This site on a universal stress protein family member from Actinomycetes asks a binder to handle mixed chemistry: acidic side chains lie among arginines and small hydrophobic patches, spread across helices, strands and loops. The binder is a nanobody. All structures here are predicted, and every effect on binding is computed from those models rather than measured.

Target sequence: MSVLVAYSNTTEGRAALQHGIRLAELEDIPVVAFDFDTPTTRDDRGIDPPHREGDDAGTVRWIGRRKDDPDAADELLDTSEEIGATTIVVGIRRRSAVGKLLLGSNAQRILLGADVPVLAVKADTHDH

Starting nanobody: EVQLVESGGGLVQAGGSLRLSCAASGFTVSKYSMDWYRQAPGKQRVVVASIFPSGILLYSNSVKGRFTISRDNAKNTVYLQMNSLKPEDTAVYYCAAKERSGRDPDALDYWGQGTQVTVSS

In silico complex, binder last:
Amino acid sequence: MSVLVAYSNTTEGRAALQHGIRLAELEDIPVVAFDFDTPTTRDDRGIDPPHREGDDAGTVRWIGRRKDDPDAADELLDTSEEIGATTIVVGIRRRSAVGKLLLGSNAQRILLGADVPVLAVKADTHDH
Amino acid sequence: EVQLVESGGGLVQAGGSLRLSCAASGFTVSKYSMDWYRQAPGKQRVVVASIFPSGILLYSNSVKGRFTISRDNAKNTVYLQMNSLKPEDTAVYYCAAKERSGRDPDALDYWGQGTQVTVSS
Repeated sequence: MSVLVAYSNTTEGRAALQHGIRLAELEDIPVVAFDFDTPTTRDDRGIDPPHREGDDAGTVRWIGRRKDDPDAADELLDTSEEIGATTIVVGIRRRSAVGKLLLGSNAQRILLGADVPVLAVKADTHDH
Repeated sequence: EVQLVESGGGLVQAGGSLRLSCAASGFTVSKYSMDWYRQAPGKQRVVVASIFPSGILLYSNSVKGRFTISRDNAKNTVYLQMNSLKPEDTAVYYCAAKERSGRDPDALDYWGQGTQVTVSS
């Protein structure tokens, strides 16, 4: 029914958004971006897009964090169940030197807790 | 007993507007995921608009910008305002309530009997 993007204002968060938009476009379904960095008190949970990149202003439903809860990933998972997301898109970052964990705590929590497919999008590591 | 009763369908010219109503009894609409579906002749039933308990609204791409879902908790009623109607919007429109939102196949769904919308060219 919808694609849910785990968004943050990072290279991997923006990569997740771009892939989420593409996936939703191919499947002709809505895309919702959950912005981990922006709280909201609106009844409809809406926020302004965190940046004005061309095509996402009108095609993406942006929502913010509602709960004053230290575990925003659980709020995202609750949102996924509520809206009937078919896919959750998360960004991951590669560390080059020692093979360290590439997952932030939110992405790890999402991967472990999701009941639907999770598309993990790797951000570009070193090549621009 | 749960009941959903749609009303407000009819015949309208292209470019016109209609407002559908879904009166609910036996449950509180603000606590359920409330959907409008439509079924065109010979097609499968598809969702066009949803309002969730959290207040999140979703629309299919085919109706986004033209249709608005809302609810009136005092009347226990959900609405679909349909503007800029096209012949492609011709369908039977159904109101549905989902006890659990999301993808749980065991969740209970409640359906109205539907209201016909016909858009003439």

Numbering is sequential along each chain, with no antibody scheme. Each variant is compared with the baseline, the best design up to that point.

The first change, S54W, replaces a CDR2 serine that hydrogen-bonds to target Glu82 through both backbone and side chain. Computed binding goes down sharply. The nanobody has no reliable placement, perhaps because an indole can neither fit the serine's space nor stand in for its hydroxyl.

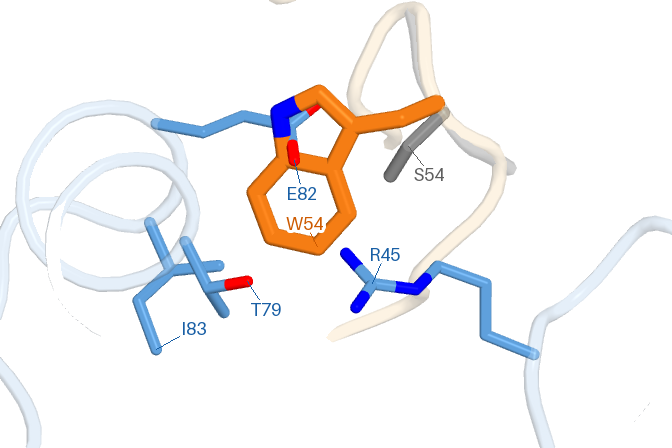
S54W laid onto the baseline pose, with the old side chain gray, the new one orange and target Arg45, Thr79, Glu82 and Ile83 blue. The close-ups each come from a single predicted structure, whose polar contacts are dashed; the discussion ignores those that don't recur across predictions.

S54K and I56K together replace that serine and a CDR2 isoleucine resting on target Arg45 and Ile83. The pair is predicted to bind far worse. No convincing complex forms; losing either the hydroxyl or the hydrophobic packing could be responsible.

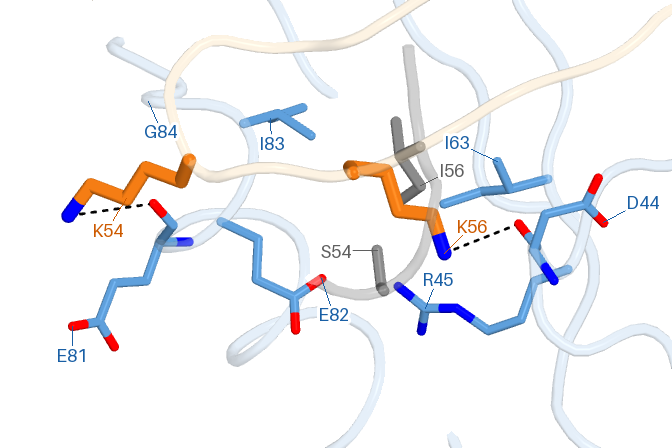
S54K and I56K, with target Asp44, Arg45, Glu82 and Ile83.

In CDR3, R103W exchanges an arginine that lies against target Val116. Computed binding is about unchanged, and the baseline stays. The tryptophan finds no lasting partner, suggesting that the Val116 contact adds little here.

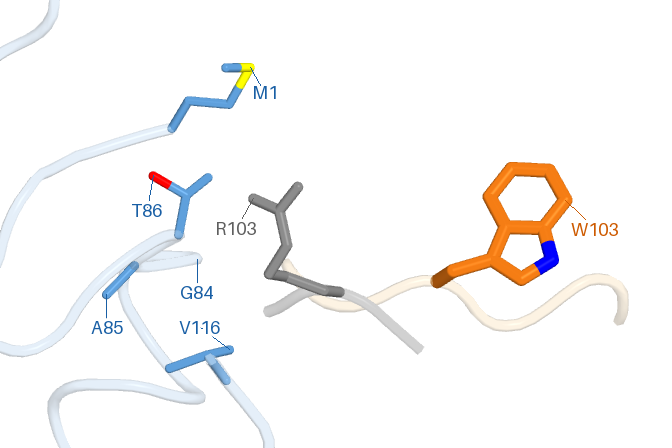
R103W, with target Gly84, Ala85 and Val116.

S101R alters a CDR3 serine that hydrogen-bonds to the backbone of target Glu81. This is predicted to diminish binding. The arginine makes no stable contact, although binder Asn61 now meets target Gly58. A long, charged side chain may be hard to accommodate here.

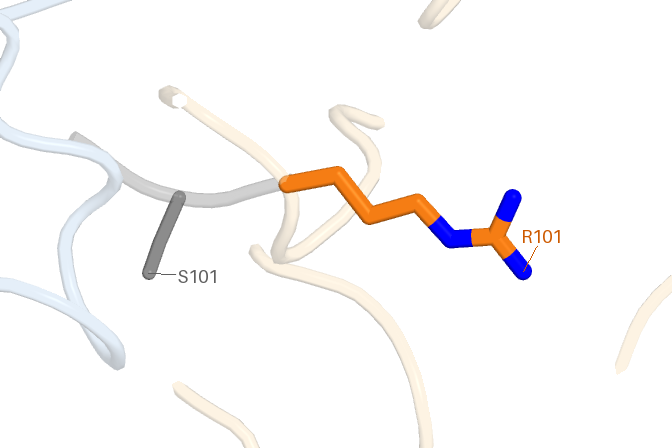
S101R, with the baseline binder laid onto the variant's pose.

S54Q offers an amide in place of the hydroxyl bonded to target Glu82. The variant is predicted to bind much more weakly. Its placement is uncertain, so polarity alone seems unable to substitute for serine's geometry.

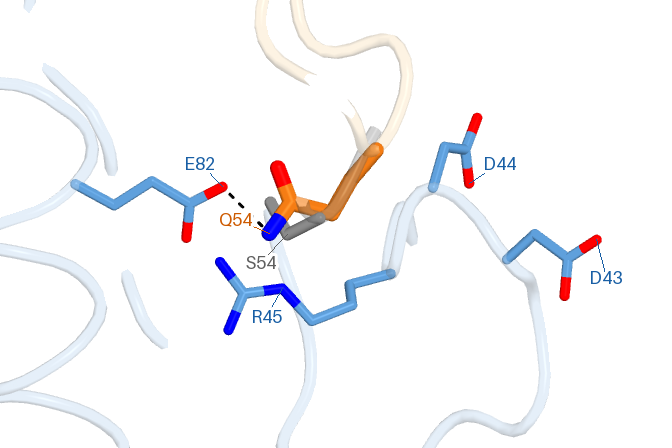
S54Q, with target Asp43, Asp44, Arg45 and Glu82.

L57E puts an acid in place of a CDR2 leucine that only grazes target Arg61. Computed binding goes up greatly, and this variant becomes the baseline. Glu57 also just brushes Arg61, so direct contacts do not explain the gain, though longer-range attraction to the arginine is plausible.

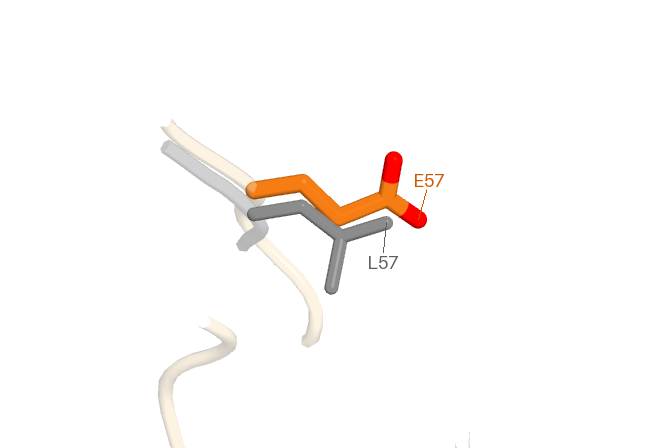
L57E in the binder's CDR2.

F52R and L58I change two CDR2 residues: Phe52 lies against target Glu82 and Ile83, and Leu58 against target Pro30, Val32 and Arg61. The combination is computed to be strongly unfavorable. The model cannot settle on a complex. Lost aromatic packing is a possible cause, but neither change is isolated.

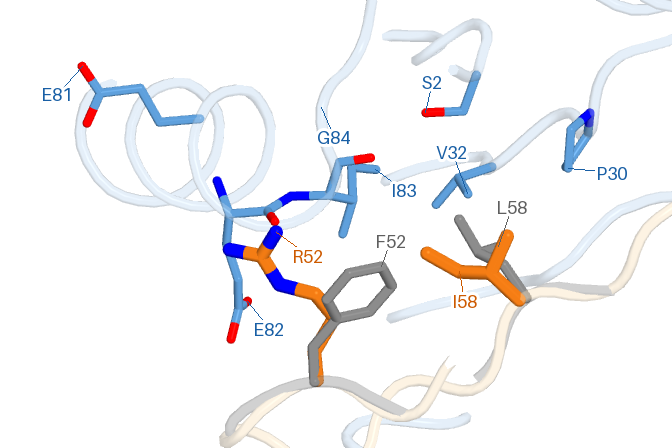
F52R and L58I laid onto the baseline pose, with target Pro30, Val32, Glu82 and Ile83.

Y32W alters a CDR1 tyrosine with no consistent target contact, while Y59I alters a CDR2 tyrosine at the fringe of target Pro30. Together they are predicted to boost binding, and both are carried forward. Neither new residue engages the target more than the old one, but binder Arg103 regains its contact with target Val116. The effect may be indirect and cannot be assigned to either change.

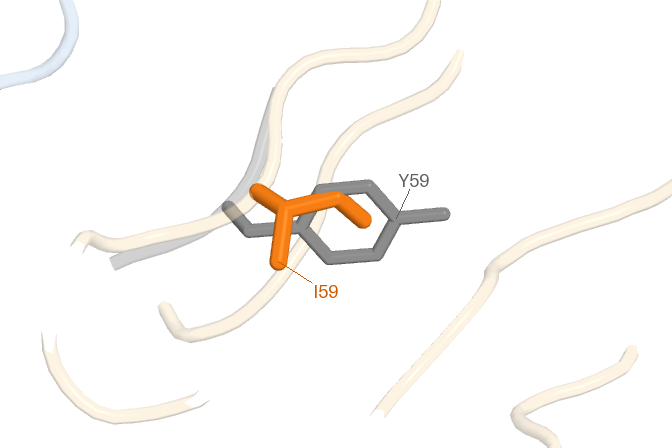
Y59I in the binder's CDR2.

S54N tries a shorter amide at the serine that holds target Glu82. Predicted binding drops steeply. No dependable pose emerges, suggesting that even asparagine cannot reproduce the paired hydrogen bonds.

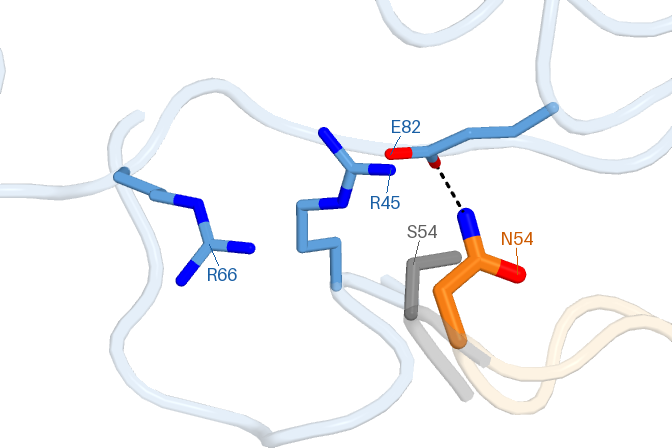
S54N, with target Arg45, Arg66 and Glu82.

F52W enlarges the ring that covers target Glu82 and Ile83. This variant is predicted to bind far worse. The nanobody loses its defined position, so the size and shape of the ring probably matter beyond its aromatic character.

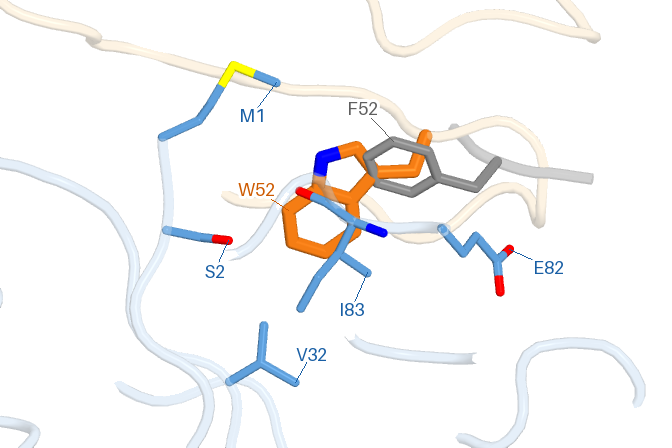
F52W, with target Ser2, Val32, Glu82 and Ile83.

P53I replaces the CDR2 proline nestled against target Glu82. Computed binding goes down by a wide margin. Ile53 makes a backbone hydrogen bond to Glu82 in place of that packing. Proline may supply both a close fit and a rigid turn that positions its neighbors.

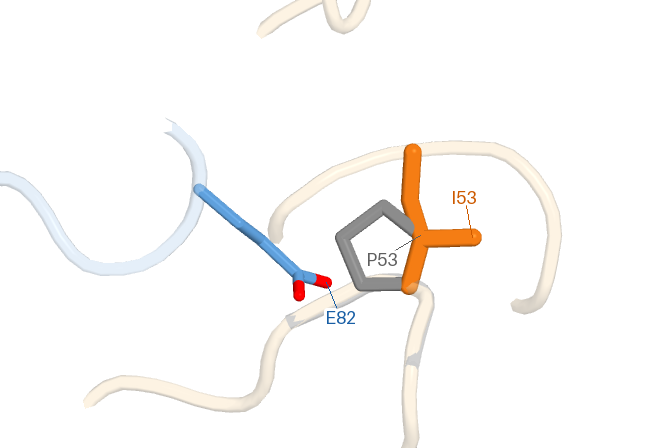
P53I, with target Glu82.

E57D shortens an acid that, in the current baseline, bonds to target Arg61 through its backbone while sitting near the like charge of target Asp44. The variant is predicted to bind more tightly and becomes the baseline. Asp57 forms a salt bridge with Arg61. Removing one methylene likely aims the carboxylate better at the arginine and eases repulsion from Asp44.

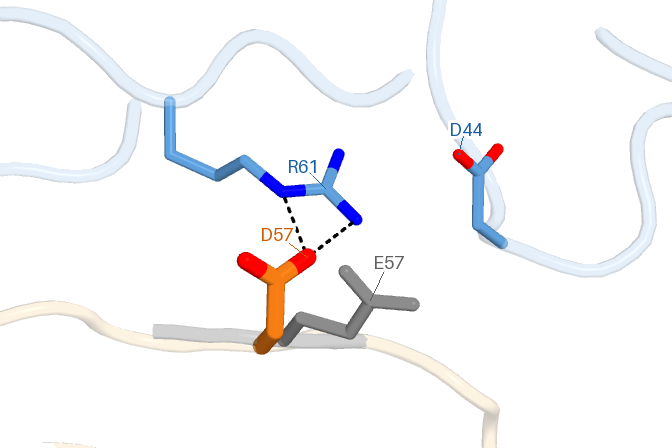
E57D, with target Asp44 and Arg61.

S101A removes the hydroxyl from binder Ser101, which now rests on target Glu82. Computed binding holds about level, and the change is not kept. Alanine makes the same contact, so this hydroxyl appears dispensable.

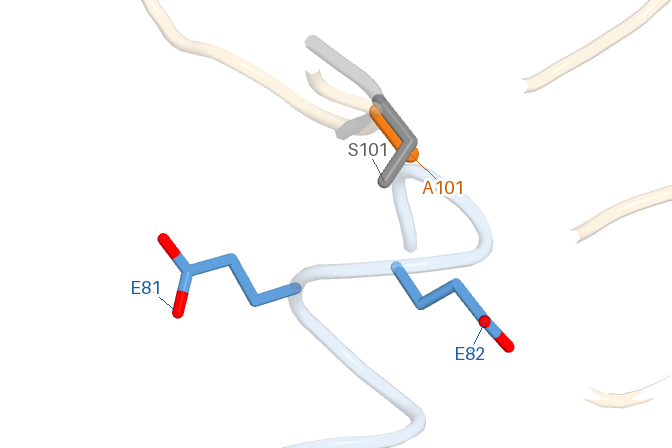
S101A, with target Glu81 and Glu82.

S54G strips the side chain from the serine bonded to target Glu82. The change is computed to be highly unfavorable. Glycine keeps the backbone hydrogen bond but cannot make the side-chain one. Because it adds no bulk, this points to the hydroxyl itself, though extra loop flexibility may contribute.

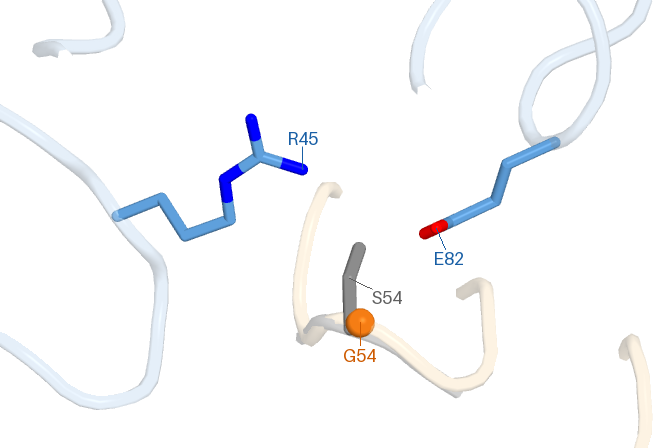
S54G, with target Arg45 and Glu82.

S101G makes the same truncation at the CDR3 serine lying against target Glu82. Predicted binding is essentially the same, and the baseline stands. Glycine only skims target Glu81, implying that side-chain packing here contributes little.

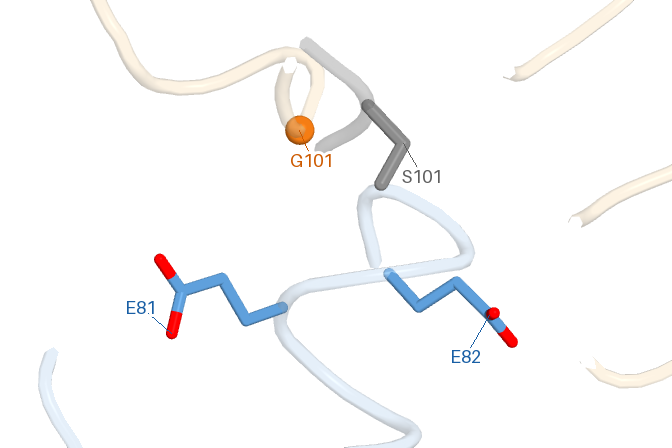
S101G, with target Glu81 and Glu82.

D57H and S101T replace the aspartate paired with target Arg61 and the serine beside target Glu82. The variant is predicted to bind more weakly. Thr101 keeps the Glu82 contact, while His57 lies against Arg61 and hydrogen-bonds to it without a salt bridge. The lost charge is the likelier cause, although threonine is not tested alone.

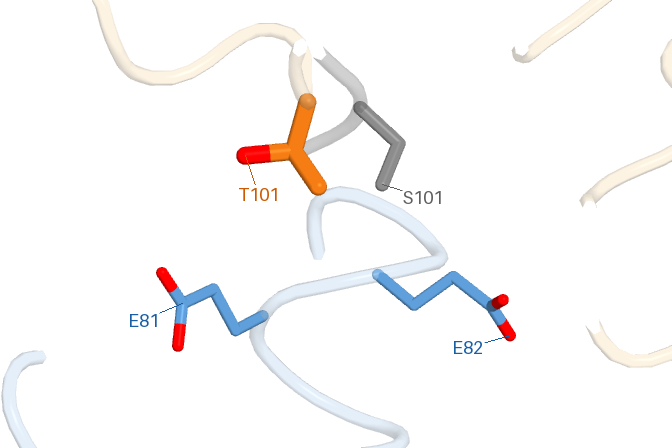
S101T, with target Glu81 and Glu82.

L58F enlarges the leucine on target Pro30, and G102K adds a side chain to a CDR3 glycine in glancing contact with target Glu81. Computed binding goes down heavily. Phe58 reaches target Ser2, Pro30, Val32 and Ile83, while Lys102 stays peripheral. Binder Ser54 gains a backbone bond with target Arg45, and binder Ile56 shifts from Arg45 to Val32. Binder Lys64 loses its bond to target Thr59, and binder Ser101 its contact with Glu82. The larger ring may push the interface out of register, but the lysine could share the blame.

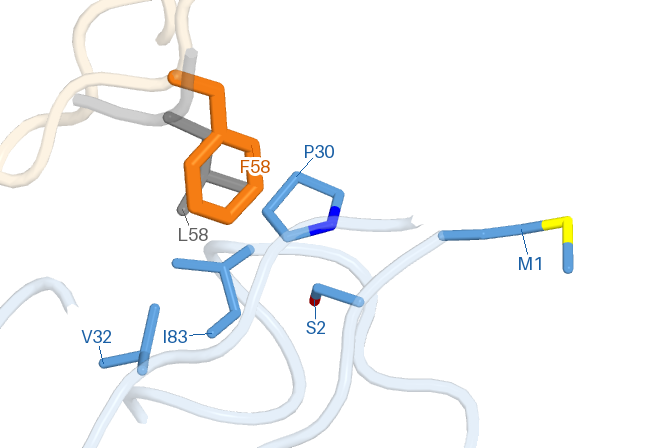
L58F, with target Ser2, Pro30, Val32 and Ile83.

S33R and S54R replace a CDR1 serine just within reach of target Glu82 and the CDR2 serine bonded to it. The pair is predicted to diminish binding greatly. Arg54 keeps the backbone bond, forms a salt bridge with Glu82 and hydrogen-bonds to target Thr79, while Arg33 finds no regular partner. However, binder Ile56 leaves target Arg45, and binder Arg103 loses target Ser80 and Glu81. Making room for the arginines seems to cost more than the charge pair returns.

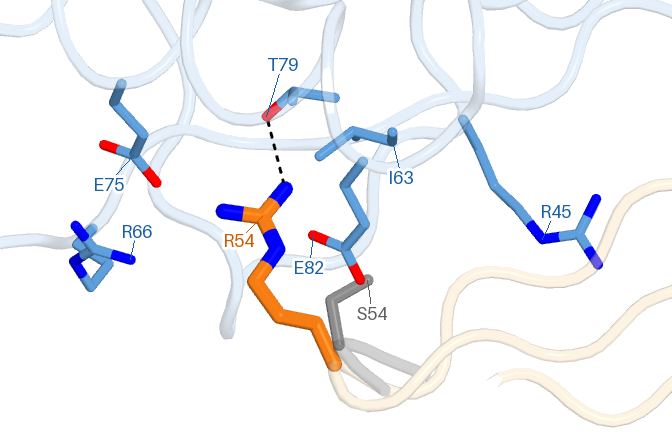
S54R, with target Arg45, Thr79 and Glu82.

The best design overall is the E57D variant, which differs from the start by Y32W, L57D and Y59I. It is predicted to bind far better than the start, with a confidently modelled interface.

Final sequence: EVQLVESGGGLVQAGGSLRLSCAASGFTVSKWSMDWYRQAPGKQRVVVASIFPSGIDLISNSVKGRFTISRDNAKNTVYLQMNSLKPEDTAVYYCAAKERSGRDPDALDYWGQGTQVTVSS

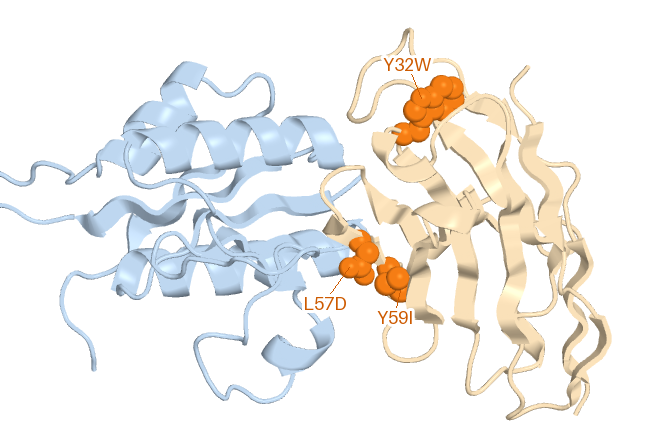
The whole final complex, with the target pale blue, the binder pale orange and the side chains changed by Y32W, L57D and Y59I as orange spheres.

The predictions favor an interface carried by CDR2. Around target Glu82 and Ile83, they call for a phenyl ring at binder position 52, proline at 53 and serine's small hydroxyl side chain at 54. Position 57 does best with an acid, preferably aspartate, facing target Arg61. Aliphatic Ile56, on target Arg45, Ile63 and Ile83, and Leu58, on target Pro30, are worth keeping, though each is varied only alongside another change. Binder Trp32 and Ile59 are supported only as a pair.

At the edges, framework Asn61 and Lys64 bond to the target backbone at Ile29 and Thr59, but their importance is untested. CDR3 looks more forgiving: serine, alanine and glycine all serve at 101, and Arg103 is replaceable in the starting design, although it forms a salt bridge with target Asp115 in the final one. The predictions argue against enlarging the CDR2 contact residues or adding arginine or lysine simply because target acids are nearby. New contacts offer little predicted benefit when they displace those that already position the nanobody.